Side-chain swaps in a minibinder against a sponge Survivin-like protein

The target was a Survivin-like protein from Heteroscleromorpha.

Target sequence: MANTYESCDRVKEKGALYLVEDRAQTFVGSNWPFESGPCTPLKMAEAGFYYCGSAQTPDWVRCAVCHQDMEGWEESDNPRDEHKRCQPGCDYLKLKDPYTITVGDILDLEKAAYEHYIRQEGDKLSADLDEMVGDMREQLVNAEKTRTS

Starting binder: MPFADKNLEDIDLKELLDALKEDIKNGMSEELAEFYKKIEEEYDRLREERGGPPGLFRRLIRLIV

Here is the predicted structure of the unmutated complex.
């Protein structure tokens, strides 16, 4: 049973993946299929991606900030444009220049990731509550059936 | 000591990490180790002030070690 989040070793070191050069390094010696055109390892790294693939899934990448998984790449794809199309709210894409990241930018990115996490946990709680209410409603409907029938 | 007269938030991440990597490579003195420990502590203070996530502060330094 694979742990999808923890099965990619690069995800464990998010801080190490804030620099373009570190993300680009994850493609070295990998199964990444494209060496020319706009969809190169450097362009993928500039767009926020690091390599998560394997021989079986050679073009699987993930954004170090928003954690968007992407695959099914074509040599002519523009990595930044595809990232923005799939995840327009990604905080990495809001950076002015991926080569001039300050400690303050890291603090902002970490805060945004935490706020997103809190929202996700709230959504899970709301869904659990909706399920509980639905179960109670079903019980009430069943009780009425026995009374009116 | 590099960065001693700068606001931590304004320091370029690559410059900070490159300096740390070079200091590790050249042999980290007790003075340099204490300096980087203080930077890590200031990062944690700033993160708490901004309402950032608990328990993630070691990732900035772990990239280098």
């Amino acid at each position: 049973m694979a742990n999808t989040y923890e099965s990619c070793d690069r995800v464990k070191e998010k801080g190490a993946l804030y620099l373009v050069e570190d993300r680009a390094q994850t493609f070295v010696g990998s199964n990444w299929p494209f060496e020319s055109g706009p969809c190169t390892p450097l362009k993928m790294a500039e767009a926020g991606f690091y390599y998560c693939g394997s021989a079986q899934t050679p073009d699987w990448v993930r954004c170090a900030v928003c954690h968007q998984d992407m695959e099914g790449w074509e040599e002519s794809d523009n990595p930044r444009d595809e990232h923005k199309r799939c995840q327009p709210g990604c905080d990495y894409l809001k950076l002015k220049d991926p080569y001039t990241i300050t400690v303050g930018d890291i603090l902002d990115l970490e805060k945004a990731a935490y706020e997103h996490y809190i929202r996700q946990e709230g959504d899970k709680l709301s869904a659990d509550l909706d399920e509980m209410v639905g179960d109670m409603r079903e019980q009430l409907v069943n009780a009425e059936k026995t009374r009116t029938s | 000591m590099p960065f001693a007269d700068k606001n931590l938030e304004d320091i370029d991440l690559k410059e900070l990490l490159d300096a740390l990597k070079e200091d590790i490579k050249n042999g980290m003195s007790e003075e340099l180790a204490e300096f980087y420990k203080k930077i890590e502590e200031e990062y944690d203070r700033l993160r708490e002030e901004r309402g950032g996530p608990p328990g993630l502060f070691r990732r900035l330094i772990r990239l280098i070690v």

All structures and binding effects described here were computed, not measured.

1. The first mutant carried tyrosine in place of Leu8 and serine in place of Pro53. Both binder residues lay in loops, Leu8 against target Val103 and Pro53 against target Glu110 and Tyr114. The predicted outcome was a large loss of affinity, and the starting binder remained the working design. No reliable complex emerged. Tyrosine may have crowded the valine, or serine may have loosened its loop.

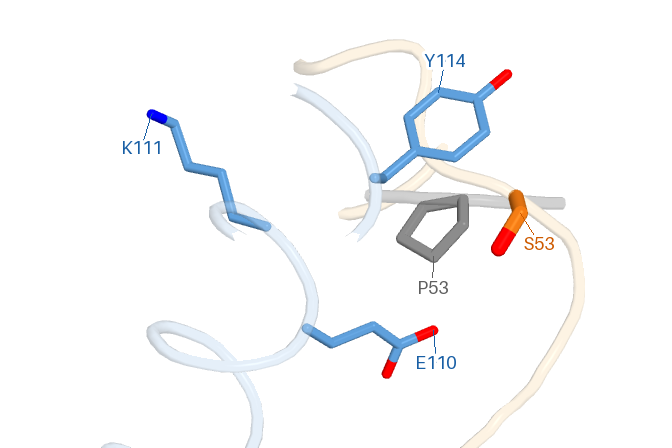
Serine in place of Pro53 near target Glu110, Lys111 and Tyr114, with the old side chain gray, the new one orange and target residues blue. The close-ups each come from a single predicted structure, whose polar contacts are dashed; the discussion ignores those that don't recur across predictions.

2. This mutant had alanine in place of Glu9, whose backbone hydrogen-bonded to target Thr102 and Gly104, and glutamine in place of Arg47, which grazed target Leu107 from helix 2. Introduced together, the swaps were a predicted setback for binding and were dropped. Ala9 kept both backbone bonds, while Gln47 rested on Leu107 and hydrogen-bonded to target Glu110. Despite some other new contacts, binder Leu8, Tyr43 and Pro54 lost hydrophobic packing, which may have outweighed the gains.

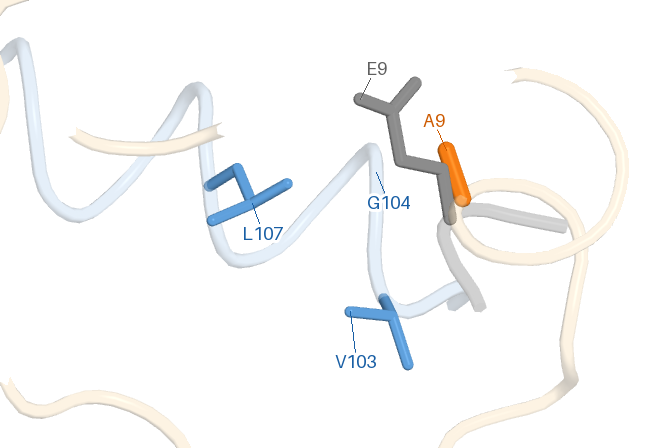
Alanine in place of Glu9, with target Val103, Gly104 and Leu107.

3. The next swaps were glycine in place of Ile11, a loop residue bonded backbone to backbone with target Val103, and methionine in place of Leu63, which brushed target Ala16 from helix 3. In their presence, predicted binding was greatly diminished, and neither was kept. The binder found no convincing position. Glycine can form the same backbone bond, but its flexibility may have made the loop harder to hold in place.

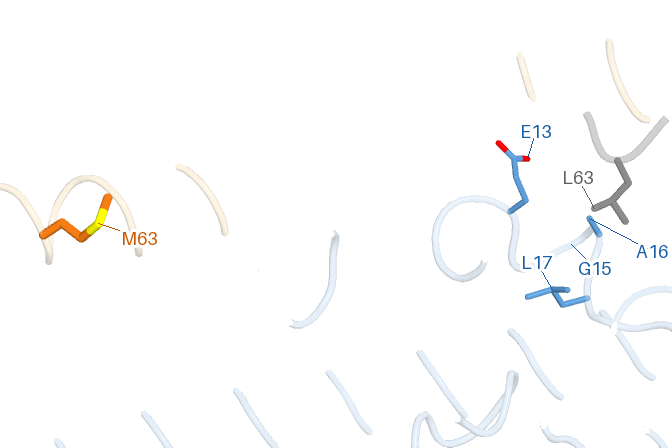
Methionine in place of Leu63, overlaid on the earlier pose, with target Glu13, Gly15, Ala16 and Leu17.

4. Helix 3 received lysine in place of Leu56, which had no lasting target contact, and isoleucine in place of Leu63, at the edge of target Ala16. Essentially no change in affinity was predicted, and the working design stood. Lys56 also stayed clear of the target. Ile63 packed against target Tyr18 and Glu110, but binder Arg50 lost its hydrogen bond to the target Gly104 backbone, possibly cancelling that gain.

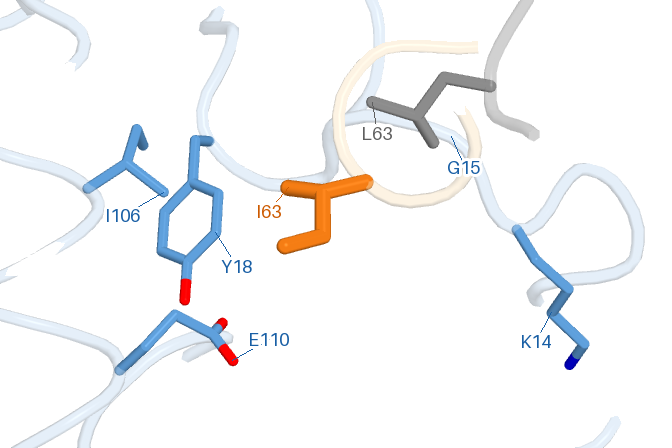
Isoleucine in place of Leu63, with the old binder overlaid on the new pose, near target Lys14, Tyr18, Ile106 and Glu110.

5. This mutant combined threonine in place of Asp12, which skimmed target Tyr99 through Thr102, with asparagine in place of Pro53, which lay against target Glu110 and Tyr114. The pair was a roughly neutral change for modelled binding and was not adopted. Thr12 packed against target Thr100, and Asn53 both touched and hydrogen-bonded to Tyr114. Binder Phe57 reached that ring as Pro54 left it. Proline was thus replaceable here, perhaps because Tyr114 stayed covered.

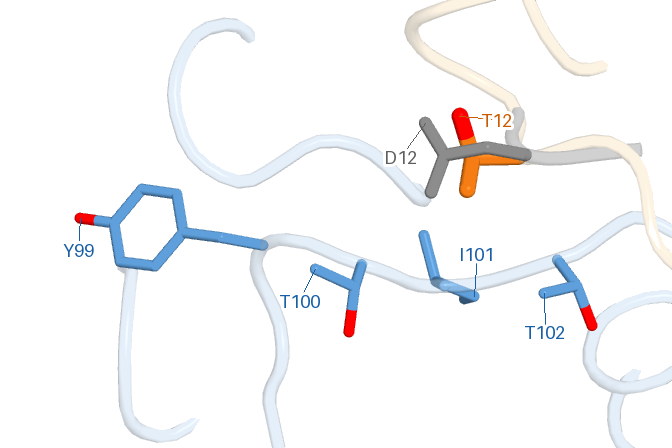
Threonine in place of Asp12, beside target Tyr99, Thr100, Ile101 and Thr102.

6. The binder received leucine in place of Lys14 and alanine in place of Pro53. From helix 1, the lysine had packed against target Leu19 and formed a salt bridge with target Glu21, while the proline met target Glu110 and Tyr114. With these swaps, binding appeared severely weakened in the prediction, and both were discarded. No credible pose remained to show why, although alanine offered little surface to the tyrosine ring.

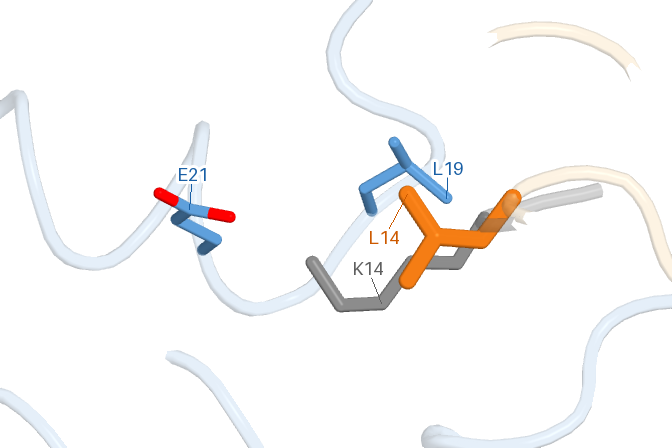
Leucine in place of binder Lys14, near target Leu19 and Glu21.

7. Two loop swaps followed, methionine in place of Leu8 and valine in place of Ile11. Leu8 had packed against target Val103, and Ile11 had bonded to its backbone. The predicted result was a loss of affinity, leaving the working design unchanged. Val11 kept the bond and added packing, but Met8 only grazed Val103. Binder Pro53 and Pro54 also lost contact with target Glu110 and Tyr114, respectively, suggesting an unfavorable shift despite a new salt bridge from binder Arg59 to Glu110.

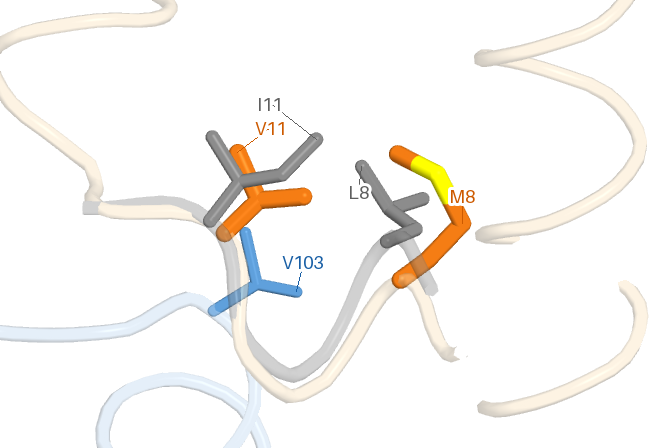
Valine in place of Ile11 and methionine in place of Leu8, around target Val103.

8. This mutant had arginine in place of Lys21, a helix 1 residue without a persistent target contact, and valine in place of Leu46, which rested on target Leu107 from helix 2. Together they were a major setback for predicted binding and were rejected. The complex could not be placed with confidence. Valine is shorter than leucine and less suited to helices, so it may have left Leu107 poorly covered.

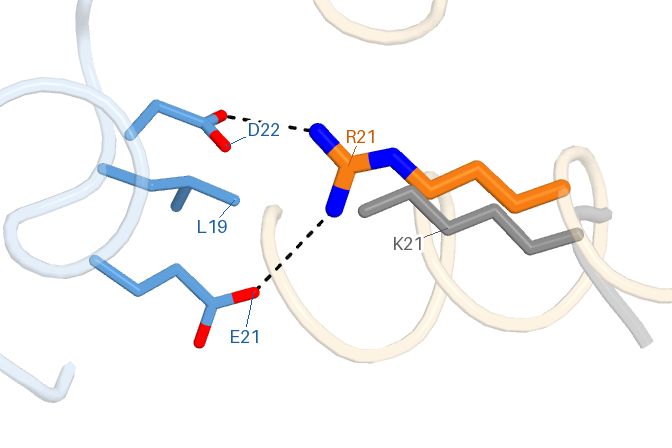
Arginine in place of binder Lys21, with target Leu19, Glu21 and Asp22.

9. The swaps were aspartate in place of Pro53, which contacted target Glu110 and Tyr114, and phenylalanine in place of Leu56, which had no stable target partner. In their presence, modelled binding was diminished, and the mutant was set aside. Phe56 reached target Tyr18 and Glu110, but Asp53 scarcely met Tyr114, and binder Pro54 lost that ring too. Uncovering the tyrosine and placing a negative charge near Glu110 were both plausible costs.

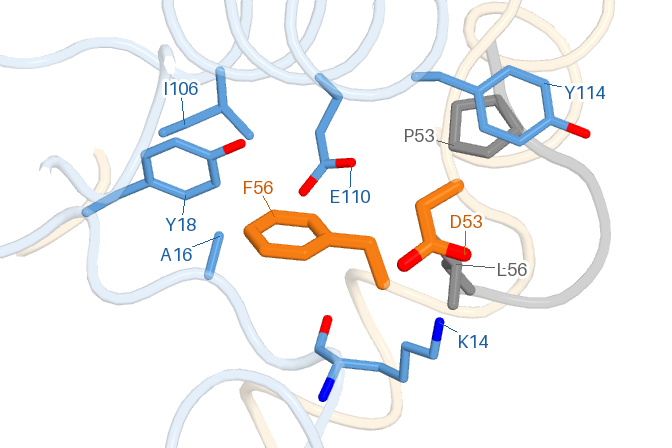
Aspartate in place of Pro53 and phenylalanine in place of Leu56, with the old binder overlaid on the new pose, near target Tyr18, Glu110 and Tyr114.

10. Helix 1 received asparagine in place of Lys14, the partner of target Leu19 and Glu21, and serine in place of Leu17, which lightly touched Leu19. A large loss of affinity was predicted, and neither swap was retained. No dependable binding arrangement was found. Both new side chains were short and polar, which probably deprived Leu19 of nonpolar cover and may have destabilized the helix.

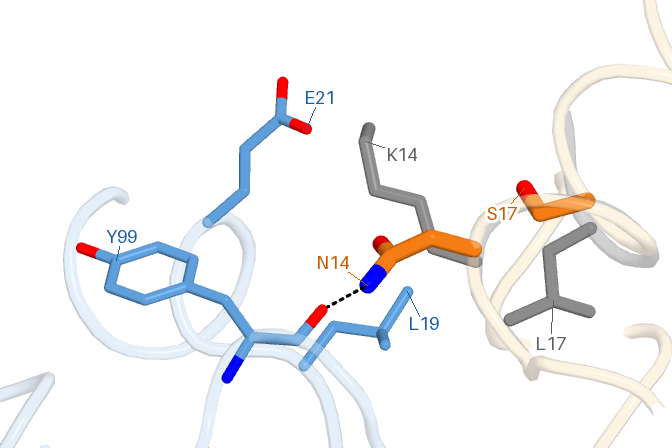
Asparagine in place of binder Lys14 and serine in place of binder Leu17, with target Leu19, Glu21 and Tyr99.

11. This mutant carried leucine in place of Gly52, a loop residue that just reached target Tyr114, and methionine in place of Leu56, which made no regular contact. Introduced into the binder, the pair improved predicted binding, and the mutant became the working design. Leu52 packed against target Glu110, Lys111 and Tyr114, while Met56 stayed off the target. Leucine probably filled space that glycine had left empty, between the aromatic ring and the nonpolar stems of two charged side chains, though its effect was not isolated.

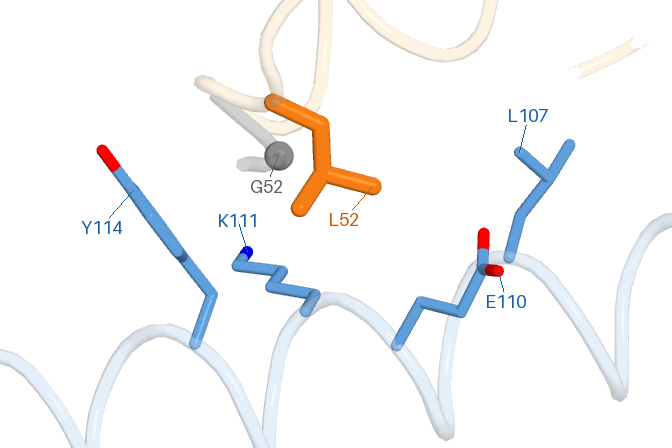
Leucine in place of Gly52, with target Leu107, Glu110, Lys111 and Tyr114.

12. The new working design received lysine in place of Leu8, which lay on target Val103, and aspartate in place of Glu9, which bonded to target Thr102 and Gly104 and packed against the latter. With both present, binding appeared sharply reduced in the model, and they were dropped. No trustworthy pose resulted. Lysine brought a charge toward a hydrophobic surface, and the shorter aspartate may have disturbed the loop's backbone pairing.

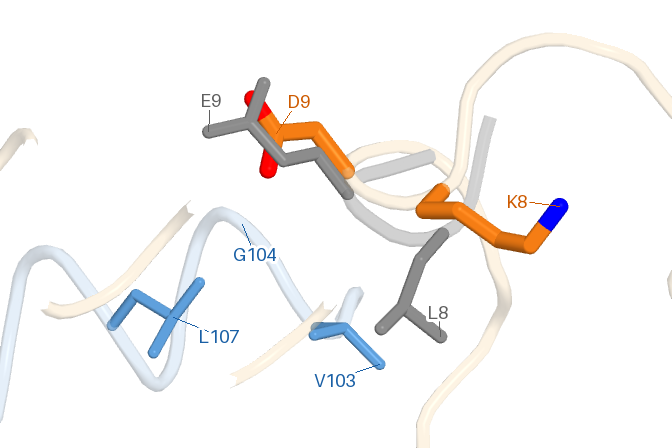
Aspartate in place of Glu9 and lysine in place of Leu8, near target Val103, Gly104 and Leu107.

13. The next mutant had tyrosine in place of Ile11, the backbone partner of target Val103, and alanine in place of Arg47, which now packed against target Leu107 and formed a salt bridge with target Glu110. The predicted outcome was a gain of affinity, and both swaps were carried forward. Tyr11 kept the backbone bond, while Ala47 gave up the salt bridge and hardly reached Leu107. Binder Leu13 regained packing on target Ile101 and Met56 reached Glu110, although Tyr43 lost a hydrogen bond to that glutamate. These contacts did not clearly explain the gain.

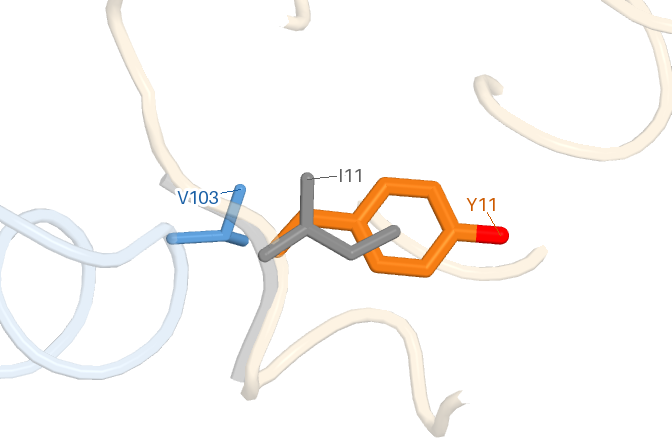
Tyrosine in place of Ile11, beside target Val103.

14. This mutant combined aspartate in place of Glu9, at target Thr102 and Gly104, with proline in place of Arg50. From helix 2, the arginine had covered target Leu107 and Lys111 and paired with target Asp108. The swaps were a severe setback for predicted binding and were discarded. No well-defined complex formed. Proline removed the charge and probably distorted the helix, but Asp9, shared with mutant 12, may also have contributed.

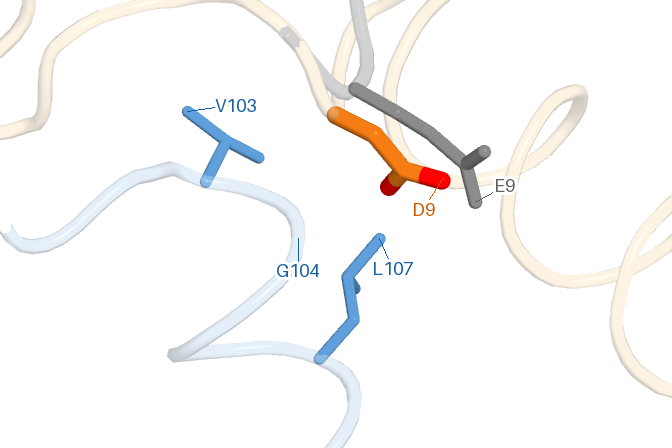
Aspartate in place of Glu9, with target Val103, Gly104 and Leu107.

15. Helix 1 received proline in place of Leu13 and isoleucine in place of Lys14. Leu13 had packed against target Leu19, Ile101 and Ile106 and bonded to the Ile101 backbone, while Lys14 met target Leu19 and Glu21. In the presence of these swaps, modelled binding was enhanced, and the mutant became the working design. Pro13 settled against target Thr102 and Val103, and Ile14 covered Leu19 without the salt bridge. Binder Tyr11 took over from Leu8 in packing on Val103, and binder Asp18 no longer lay close to the like-charged Glu21. Proline suits the start of a helix and may have favored this rearrangement, since leucine at position 14, with a different partner swap, had not helped in the predictions.

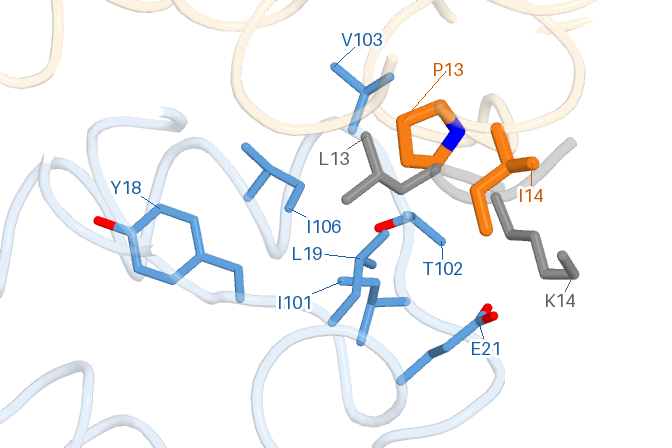
Proline in place of Leu13 and isoleucine in place of binder Lys14, near target Leu19, Glu21, Ile101, Thr102 and Val103.

16. The binder received asparagine in place of Pro13, which rested on target Thr102 and Val103, and asparagine in place of Arg59, which packed and formed a salt bridge with target Glu110 from helix 3. The prediction was a large loss of affinity, and the working design was retained. The mutant had no reliable pose. Loss of the rigid nonpolar ring, the positive charge or both could have been responsible.

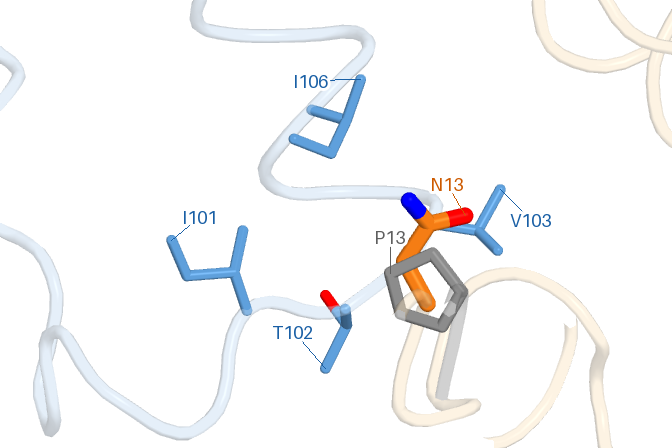
Asparagine in place of Pro13, with target Ile101, Thr102, Val103 and Ile106.

Mutant 15 was the best design overall, with a confidently modelled interface and far better predicted binding than the start. Its substituted positions were Tyr11, Pro13, Ile14, Ala47, Leu52 and Met56.

Final binder: MPFADKNLEDYDPIELLDALKEDIKNGMSEELAEFYKKIEEEYDRLAEERGLPPGMFRRLIRLIV

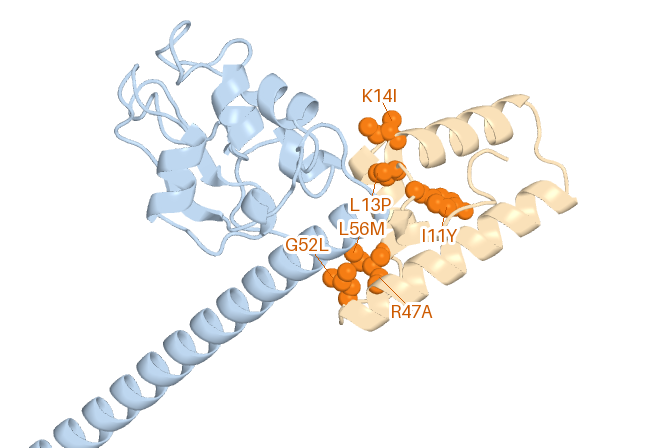
The whole final complex, with the target pale blue, the binder pale orange and side chains that differ from the start as orange spheres.

Because swaps came in pairs, individual preferences remained inferences. The predictions favored backbone pairing of binder Glu9 and Tyr11 with target Thr102 to Gly104, and nonpolar cover of target Val103 by Tyr11, Pro13 and Tyr43. Along the target helix, they favored Tyr43 and Leu46 on Leu107, Leu52 and Pro53 on Tyr114, and long positive side chains at binder positions 50 and 59 opposite Asp108 and Glu110, with Met56 also against the latter. At the neighboring patch, hydrophobic Ile14, Leu63 and Ile64 covered target Ala16, Tyr18 and Leu19, while binder Arg62 and Leu63 hydrogen-bonded to target Lys14.

Salt bridges from binder positions 14 and 47 appeared dispensable. The predictions argued for keeping the target's hydrophobic residues covered, and against glycine at binder position 11, aspartate at 9 or 53, lysine at 8, a shortened side chain at 46, proline at 50, and small polar residues at 13, 14, 17 or 59.